The binder covered a largely helical surface on the PWI domain of human RNA-binding protein 25. Hydrophobic side chains from several helices lay there alongside polar residues and a glutamate-rich loop. All structures and binding effects described here were computed, and none was checked by experiment.

Target sequence: PELFAYPLDWSIVDSILMERRIRPWINKKIIEYIGEEEATLVDFVCSKVMAHSSPQSILDDVAMVLDEEAEVFIVKMWRLLIYETEAKKIGLVK

Starting minibinder, 77 residues: PLRKLSEEKLYSLASLALFGHAGLEIDEEFLRILRSGDLDKAVEYADRNASEFTAEGIELFRKVIEKIRAEREAARQ

The target's hydrophobic patch comprised I34, L41, F44, M64 and V65, and its acidic loop ran from E36 to E38. The binder's N-terminal loop lay along target Y33 and I34, helix 1 covered the patch, and helix 4 passed target T40, D43 and the acidic loop. Each candidate was made from the working design, initially this starting sequence, and compared with it.

## Candidate 1: R3L/S12F/L60T

Binder R3 had made a backbone hydrogen bond with target Y33. Binder S12 had touched target M64 and bonded to its backbone, while binder L60 had rested on target T40 and D43. The predicted effect of replacing them was negative, and the mutations were dropped.

No reliable binding arrangement emerged, so new contacts could not be read. A phenylalanine side chain cannot donate serine's hydrogen bond, which may have mattered, but any of the three mutations could have been responsible.

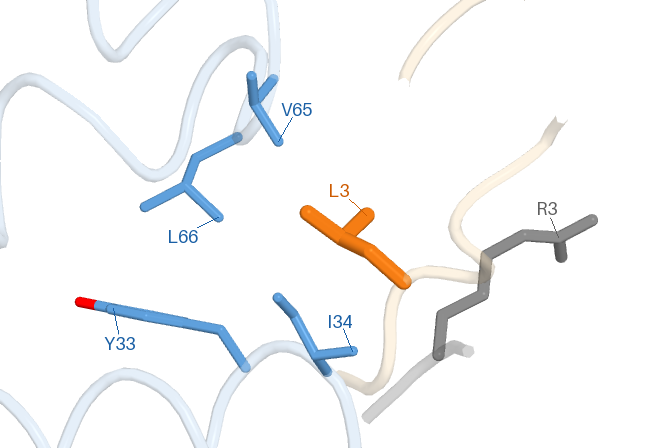
Binder R3L near target Y33, I34, V65 and L66, with the old side chain gray, the new one orange and target residues blue. Here and below, any dashes link polar atoms that lie close in one sampled model; a bond that most other predictions lack is treated as absent in the text.

## Candidate 2: K67E

In helix 4, binder K67 had formed salt bridges with target E36 and E38. Reversing its charge was predicted to be neutral, and lysine stayed.

The glutamate sat close to the same acidic residues, while binder R3 gained a salt bridge with target E68. That gain may have compensated, or the original bridges may have contributed little, as is common where water screens charges.

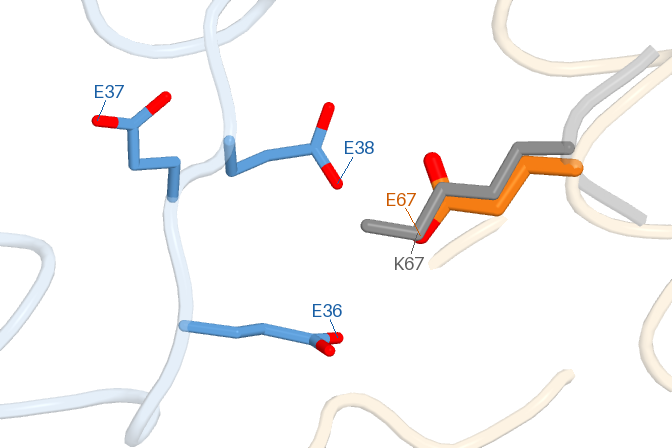
Binder K67E beside target E36, E37 and E38.

## Candidate 3: K67R

The same binder lysine, paired with target E36 and E38, became arginine. The modelled interaction got weaker, leaving the working design as it was.

Arginine preserved the salt bridges. Elsewhere, binder I26 left target M64, although hydrogen bonds appeared to target I34 and S47. The broader guanidinium group may have shifted the fit, but the contacts gave no clear explanation.

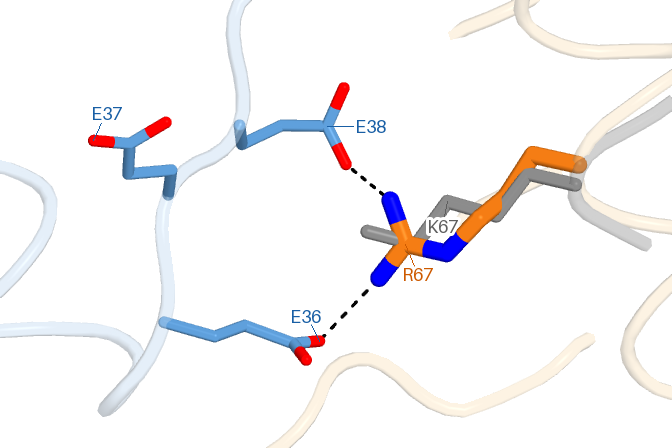
Binder K67R at target E36, E37 and E38.

## Candidate 4: L13H

Binder L13, in helix 1, had nestled among target E38, T40, L41 and V65. Histidine was predicted to be deleterious and was not kept.

The ring retained the other neighbours but lost target V65. Binder I26 also left target M64, and the backbone of binder G20 lost its hydrogen bond to target K48. A flat, polar ring probably filled this partly hydrophobic site less well than leucine.

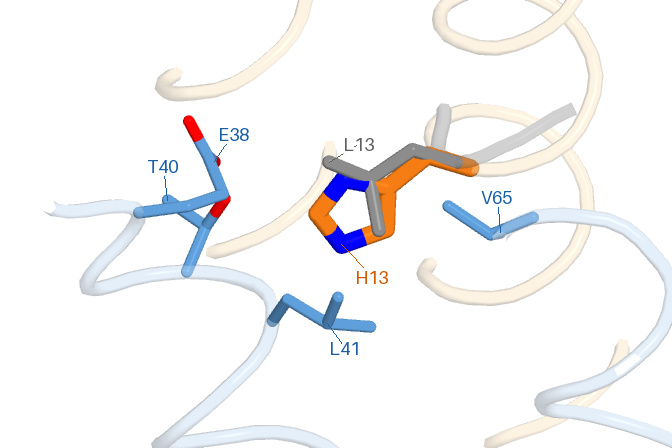
Binder L13H among target E38, T40, L41 and V65.

## Candidate 5: K9A/L24K

From helix 1, binder K9 had bonded to the backbone of target M64, leaned on target V65 and formed a salt bridge with target D67. Binder loop residue L24 had no lasting target contact. The modelled interaction remained about as strong, and neither mutation was adopted.

Binder A9 kept only the contact with target V65, and binder K24 found no partner. The lysine's polar contacts seemed dispensable here, although new ones, including a salt bridge from binder R3 to target E69, may have masked a cost.

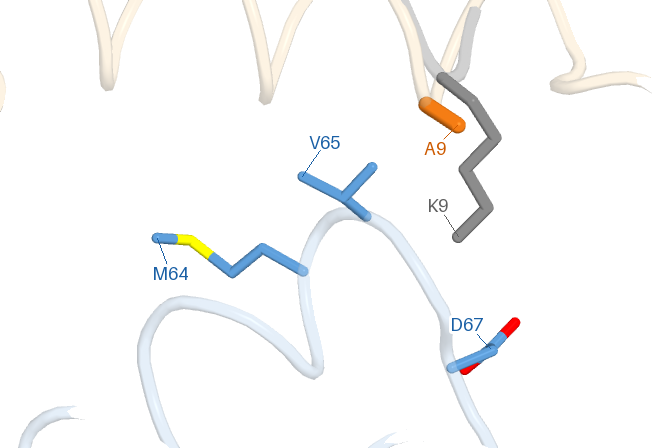
Binder K9A next to target M64, V65 and D67.

## Candidate 6: S12N

Binder S12, in helix 1, had lain against target M64 and hydrogen-bonded to its backbone. With asparagine the modelled interface improved, and this candidate became the working design.

Binder N12 made the same kinds of contact, and nothing changed elsewhere. Its longer amide side chain may have reached the backbone with better geometry or fitted the methionine more closely. The predicted gain belonged to this mutation, although the contacts did not reveal its cause.

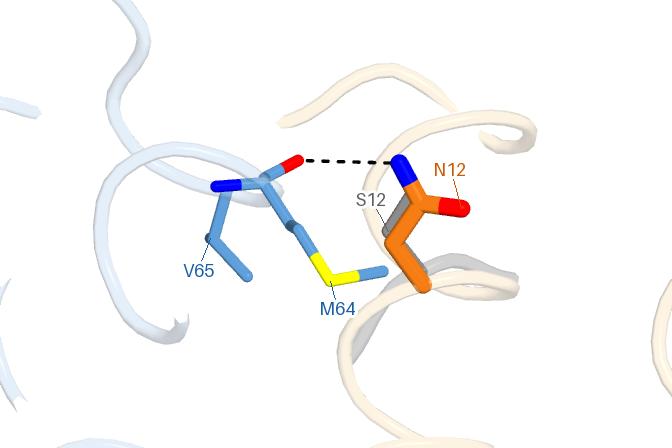
Binder S12N beside target M64 and V65.

## Candidate 7: K4G/H21Y

Binder loop residue K4 had only grazed target I34 and E36, as binder H21, in helix 1, had target F44 and S47. The pair was predicted to be neutral and was set aside.

Binder Y21 lay against target F44 and S47 and bonded to the backbone of target D43, while binder G4 made a backbone hydrogen bond with target I34. Losses elsewhere may have cancelled these gains, notably the backbone bond between binder R3 and target Y33.

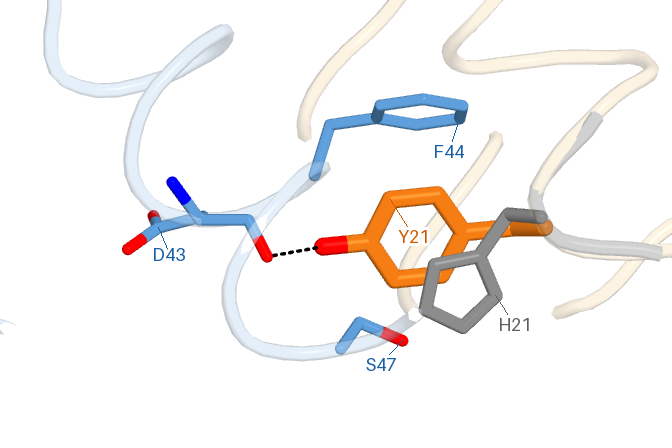
Binder H21Y near target D43, F44 and S47.

## Candidate 8: N12E/K67R

Binder N12 had touched target M64 and bonded to its backbone, and binder K67 had paired with target E36 and E38. The modelled interface deteriorated, so both residues stayed.

Binder E12 still touched the methionine but lost the hydrogen bond, plausibly because a carboxylate cannot donate to a backbone carbonyl. Binder R67 kept the salt bridges. Since K67R alone had already been unfavorable, the share due to N12E was uncertain.

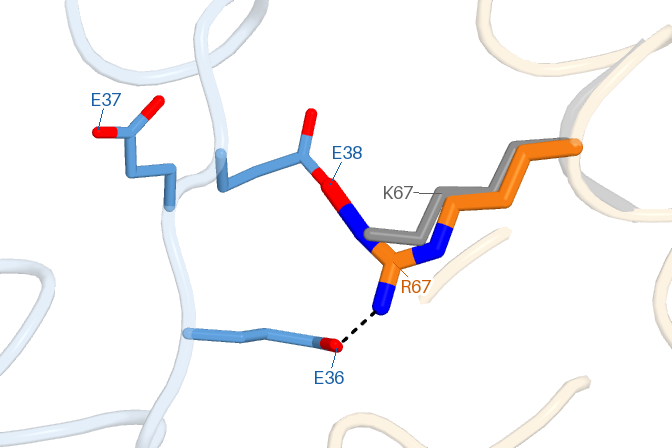
Binder K67R shown with target E36, E37 and E38.

## Candidate 9: E71H

Binder E71, in helix 4, had held its negative charge close to target E36. Histidine had a negative predicted effect and was discarded.

Binder H71 made no persistent target contact, while binder H21 settled against target S47. Removing an apparent repulsion therefore did not help, and the contacts did not explain why. Glutamate may have supported the binder's own helix better than histidine.

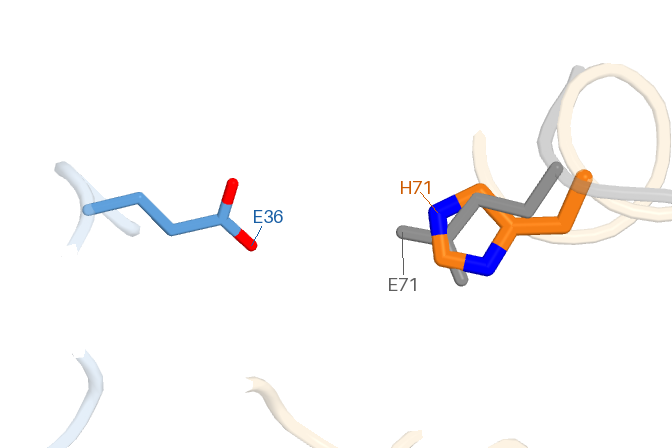
Binder E71H with target E36.

## Candidate 10: N12D/S15A/I26P

Binder N12 and loop residue I26 had both touched target M64, the asparagine also bonding to its backbone. Binder S15, in helix 1, had no regular target partner. The modelled interaction became weaker, and all three mutations were dropped.

Binder D12 lost the hydrogen bond and only brushed the methionine, binder A15 and P26 made no lasting contact, and binder L16 also left target M64. Uncovering that residue was a likely cost, although the effects of the new charge and the proline could not be separated.

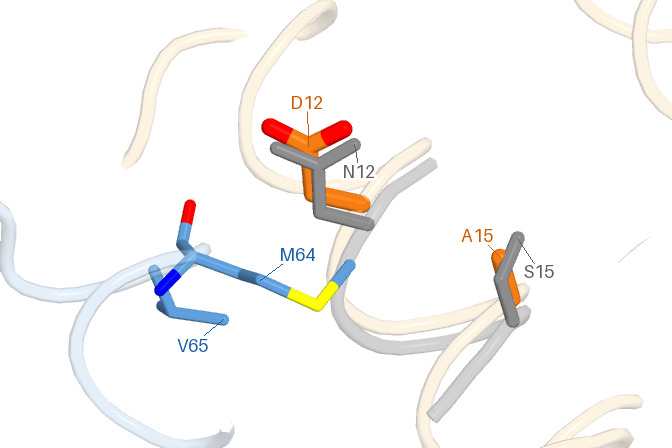
Binder N12D and S15A with target M64 and V65.

## Candidate 11: L5V/K9Q/L60Y

Binder loop residue L5 had touched target I34 and V65, binder K9 had engaged target M64, V65 and D67, and binder L60 had covered target T40 and D43. The combination was predicted to be strongly deleterious and was rejected.

The binder could not be placed with confidence. A shorter side chain at position 5 may have reduced hydrophobic coverage, or the ring at 60 may have crowded the interface, but there were no dependable contacts to test either idea.

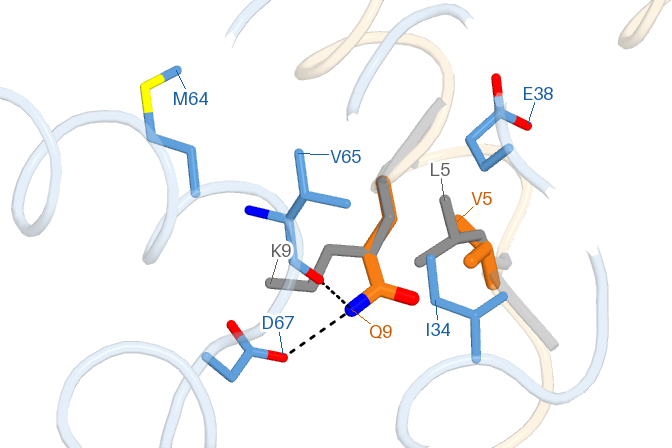
Binder K9Q and L5V with target I34, E38, M64, V65 and D67.

## Candidate 12: K9T/N12I

Binder K9 and N12 had each bonded to the backbone of target M64, with the lysine also reaching target V65 and D67. The predicted effect was negative, and the working design stood.

Binder T9 still touched target V65, and binder I12 target M64, but their hydrogen bonds and the salt bridge were gone. Because K9A had been tolerated in candidate 5, losing the donor at position 12 seemed the likelier cause, though it was not isolated.

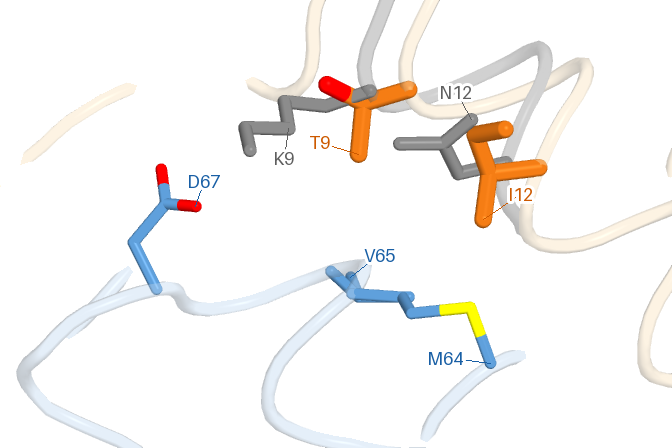
Binder K9T and N12I beside target M64, V65 and D67.

## Candidate 13: L5F/L13V/L60R

Three binder leucines changed: L5 had contacted target I34 and V65, L13 target E38, T40, L41 and V65, and L60 target T40 and D43. The modelled interface deteriorated, and the leucines were retained.

Binder F5 additionally reached target E36, whereas binder V13 lost target E38. Binder R60 merely skimmed target T40, D43 and S47, forming no salt bridge. Valine may have underfilled the site at position 13, but the other mutations could also have contributed.

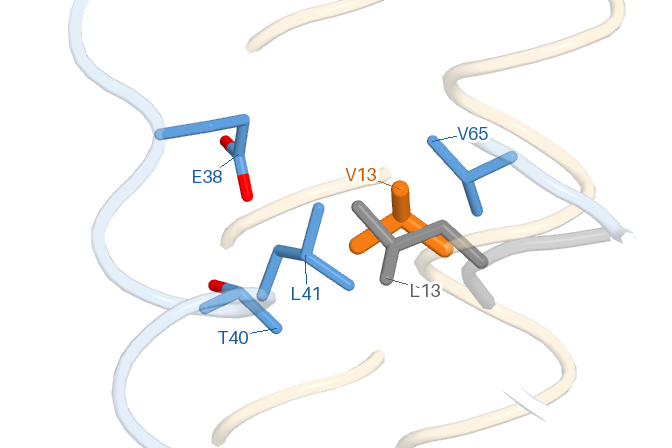
Binder L13V among target E38, T40, L41 and V65.

## Candidate 14: P1M

At the binder's N terminus, P1 had made only glancing contact with target Y33 and E69. Methionine left the modelled interaction essentially unchanged and was not carried forward.

Binder M1 found no stable partner. Binder R3 traded its backbone bond with target Y33 for packing against target Y33 and I34, suggesting a terminus that could rearrange at little cost.

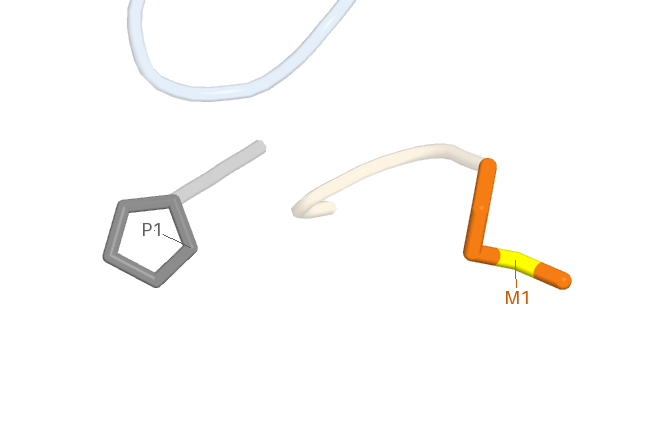
Binder P1M, with the old binder laid onto the new pose and no target residue near enough to draw.

## Candidate 15: P1M/R3I

Binder P1 had brushed target Y33 and E69, and binder R3 had bonded backbone to backbone with target Y33. Together the mutations were predicted to be neutral, and neither was kept.

Binder M1 only grazed the tyrosine. Binder I3 preserved the backbone bond, which needs no particular side chain, and added contacts with target L66 and E69. Losses elsewhere, including binder L5 leaving target V65, may have offset that packing.

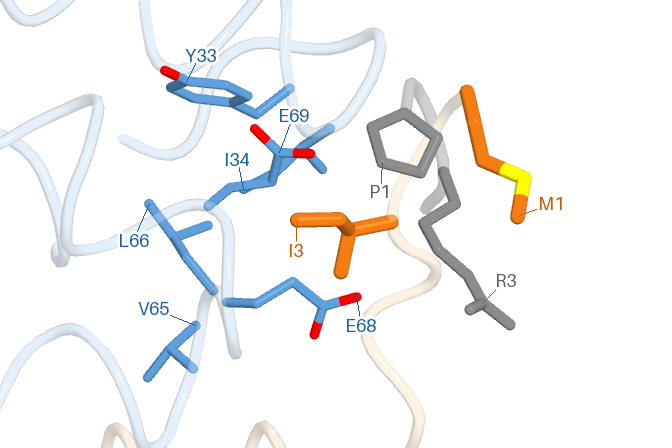
Binder R3I and P1M with target Y33, I34, V65, L66, E68 and E69.

## Candidate 16: L2P/D27S/E59R

Binder L2 had lain along target E32, Y33 and G35. Neither binder D27, in a loop, nor binder E59, in helix 4, had a steady target partner. The modelled interaction got stronger, and all three mutations joined S12N in the working design.

Binder P2 rested on target I34 and G35, binder R59 formed a salt bridge with target D43, and binder S27 remained unengaged. Proline may have stiffened the N-terminal loop, and arginine offered a complementary charge, even as binder E56 came near the same aspartate. No mutation could be credited individually.

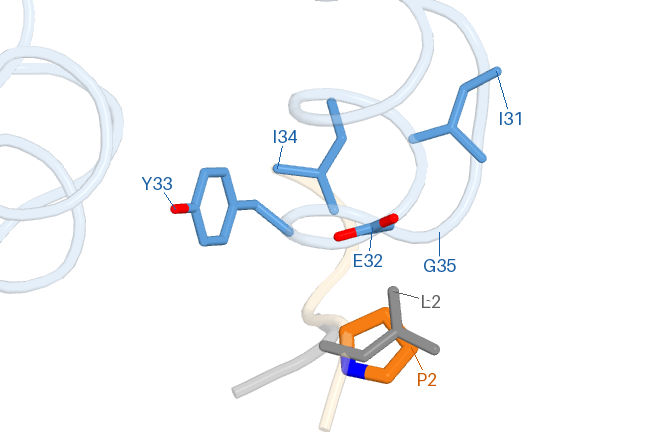
Binder L2P alongside target I31, E32, Y33, I34 and G35.

## Candidate 17: L60V/K67Y

Along helix 4, binder L60 had rested on target T40 and D43, and binder K67 had formed salt bridges with target E36 and E38. The modelled interface deteriorated sharply, and the pair was discarded.

No trustworthy placement was obtained. Valine, branched close to the backbone, may have suited the helix poorly, or tyrosine may have been too bulky beside the acidic loop. Loss of charge alone seemed insufficient, given the neutral result for K67E.

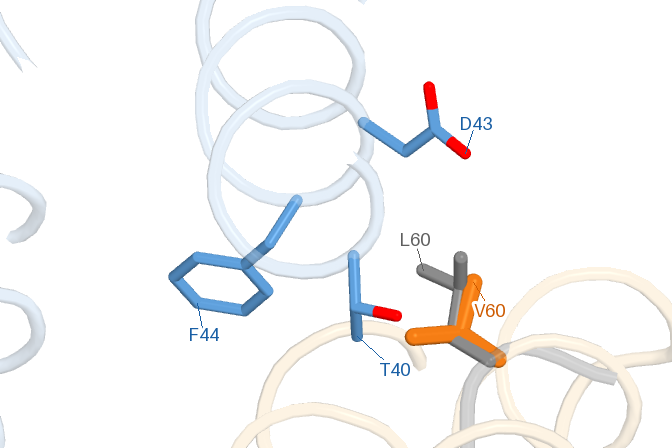
Binder L60V with target T40, D43 and F44.

## Candidate 18: H21Y/L60A

Binder H21 had lightly touched target F44 and S47, while binder L60 had sat against target T40 and D43. The predicted effect was strongly positive, and both mutations entered the working design.

Binder Y21 lay against target F44 and S47 and hydrogen-bonded to the backbone of target F44. Binder A60 scarcely reached target T40. Binder E56 no longer sat near the like charge of target D43, but binder R59 lost its salt bridge and binder L16 left target M64.

H21Y had been neutral alongside K4G in an earlier working design, and L60A was never tested alone. One reading is that the small, helix-favoring alanine let the binder settle so that the tyrosine fitted better.

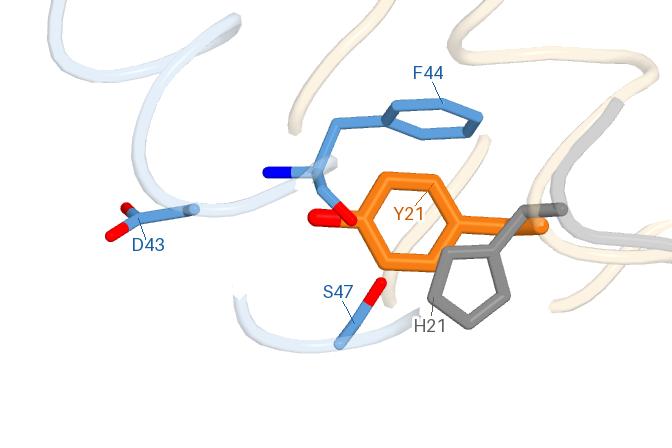
Binder H21Y beside target D43, F44 and S47.

## The final design and what the predictions favor

Candidate 18 was the best overall. It carried L2P/S12N/H21Y/D27S/E59R/L60A, and its confidently modelled interaction was predicted to be far stronger than the starting design's.

Final sequence: PPRKLSEEKLYNLASLALFGYAGLEISEEFLRILRSGDLDKAVEYADRNASEFTAEGIRAFRKVIEKIRAEREAARQ

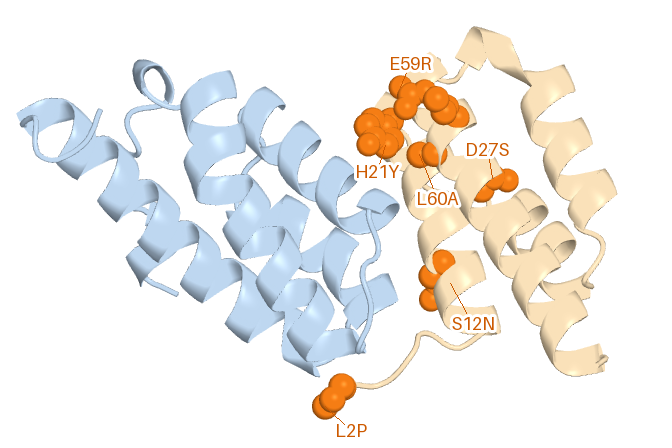
The whole final complex, with the target pale blue, the binder pale orange and side chains that differ from the start as orange spheres.

The predictions favor a binder whose helix 1 covers the target's hydrophobic patch and hydrogen-bonds to the nearby backbone. Single mutations supported an aliphatic leucine at binder position 13, against target L41 and V65, and a neutral donor, asparagine, at position 12, against target M64. Hydrophobic binder residues L5, L16 and I26 completed the cover, though none was tested alone. The large predicted gain paired an aromatic donor at position 21, against target F44 and S47, with a small alanine at 60.

Around this core, the binder's N-terminal loop followed the backbone of target Y33 and tolerated changes at positions 1 and 3. Binder P2, S27 and R59 were supported only as a group. Charge pairing was a poor guide: the salt bridges of binder K9 and K67 could be lost with little predicted change, whereas K67R and E71H were unfavorable.

Besides those two mutations, the predictions argue against histidine at binder position 13. More tentatively, since they appeared only in combinations, the side chains to avoid are acidic or hydrophobic ones at position 12, and threonine, valine, tyrosine or arginine at position 60.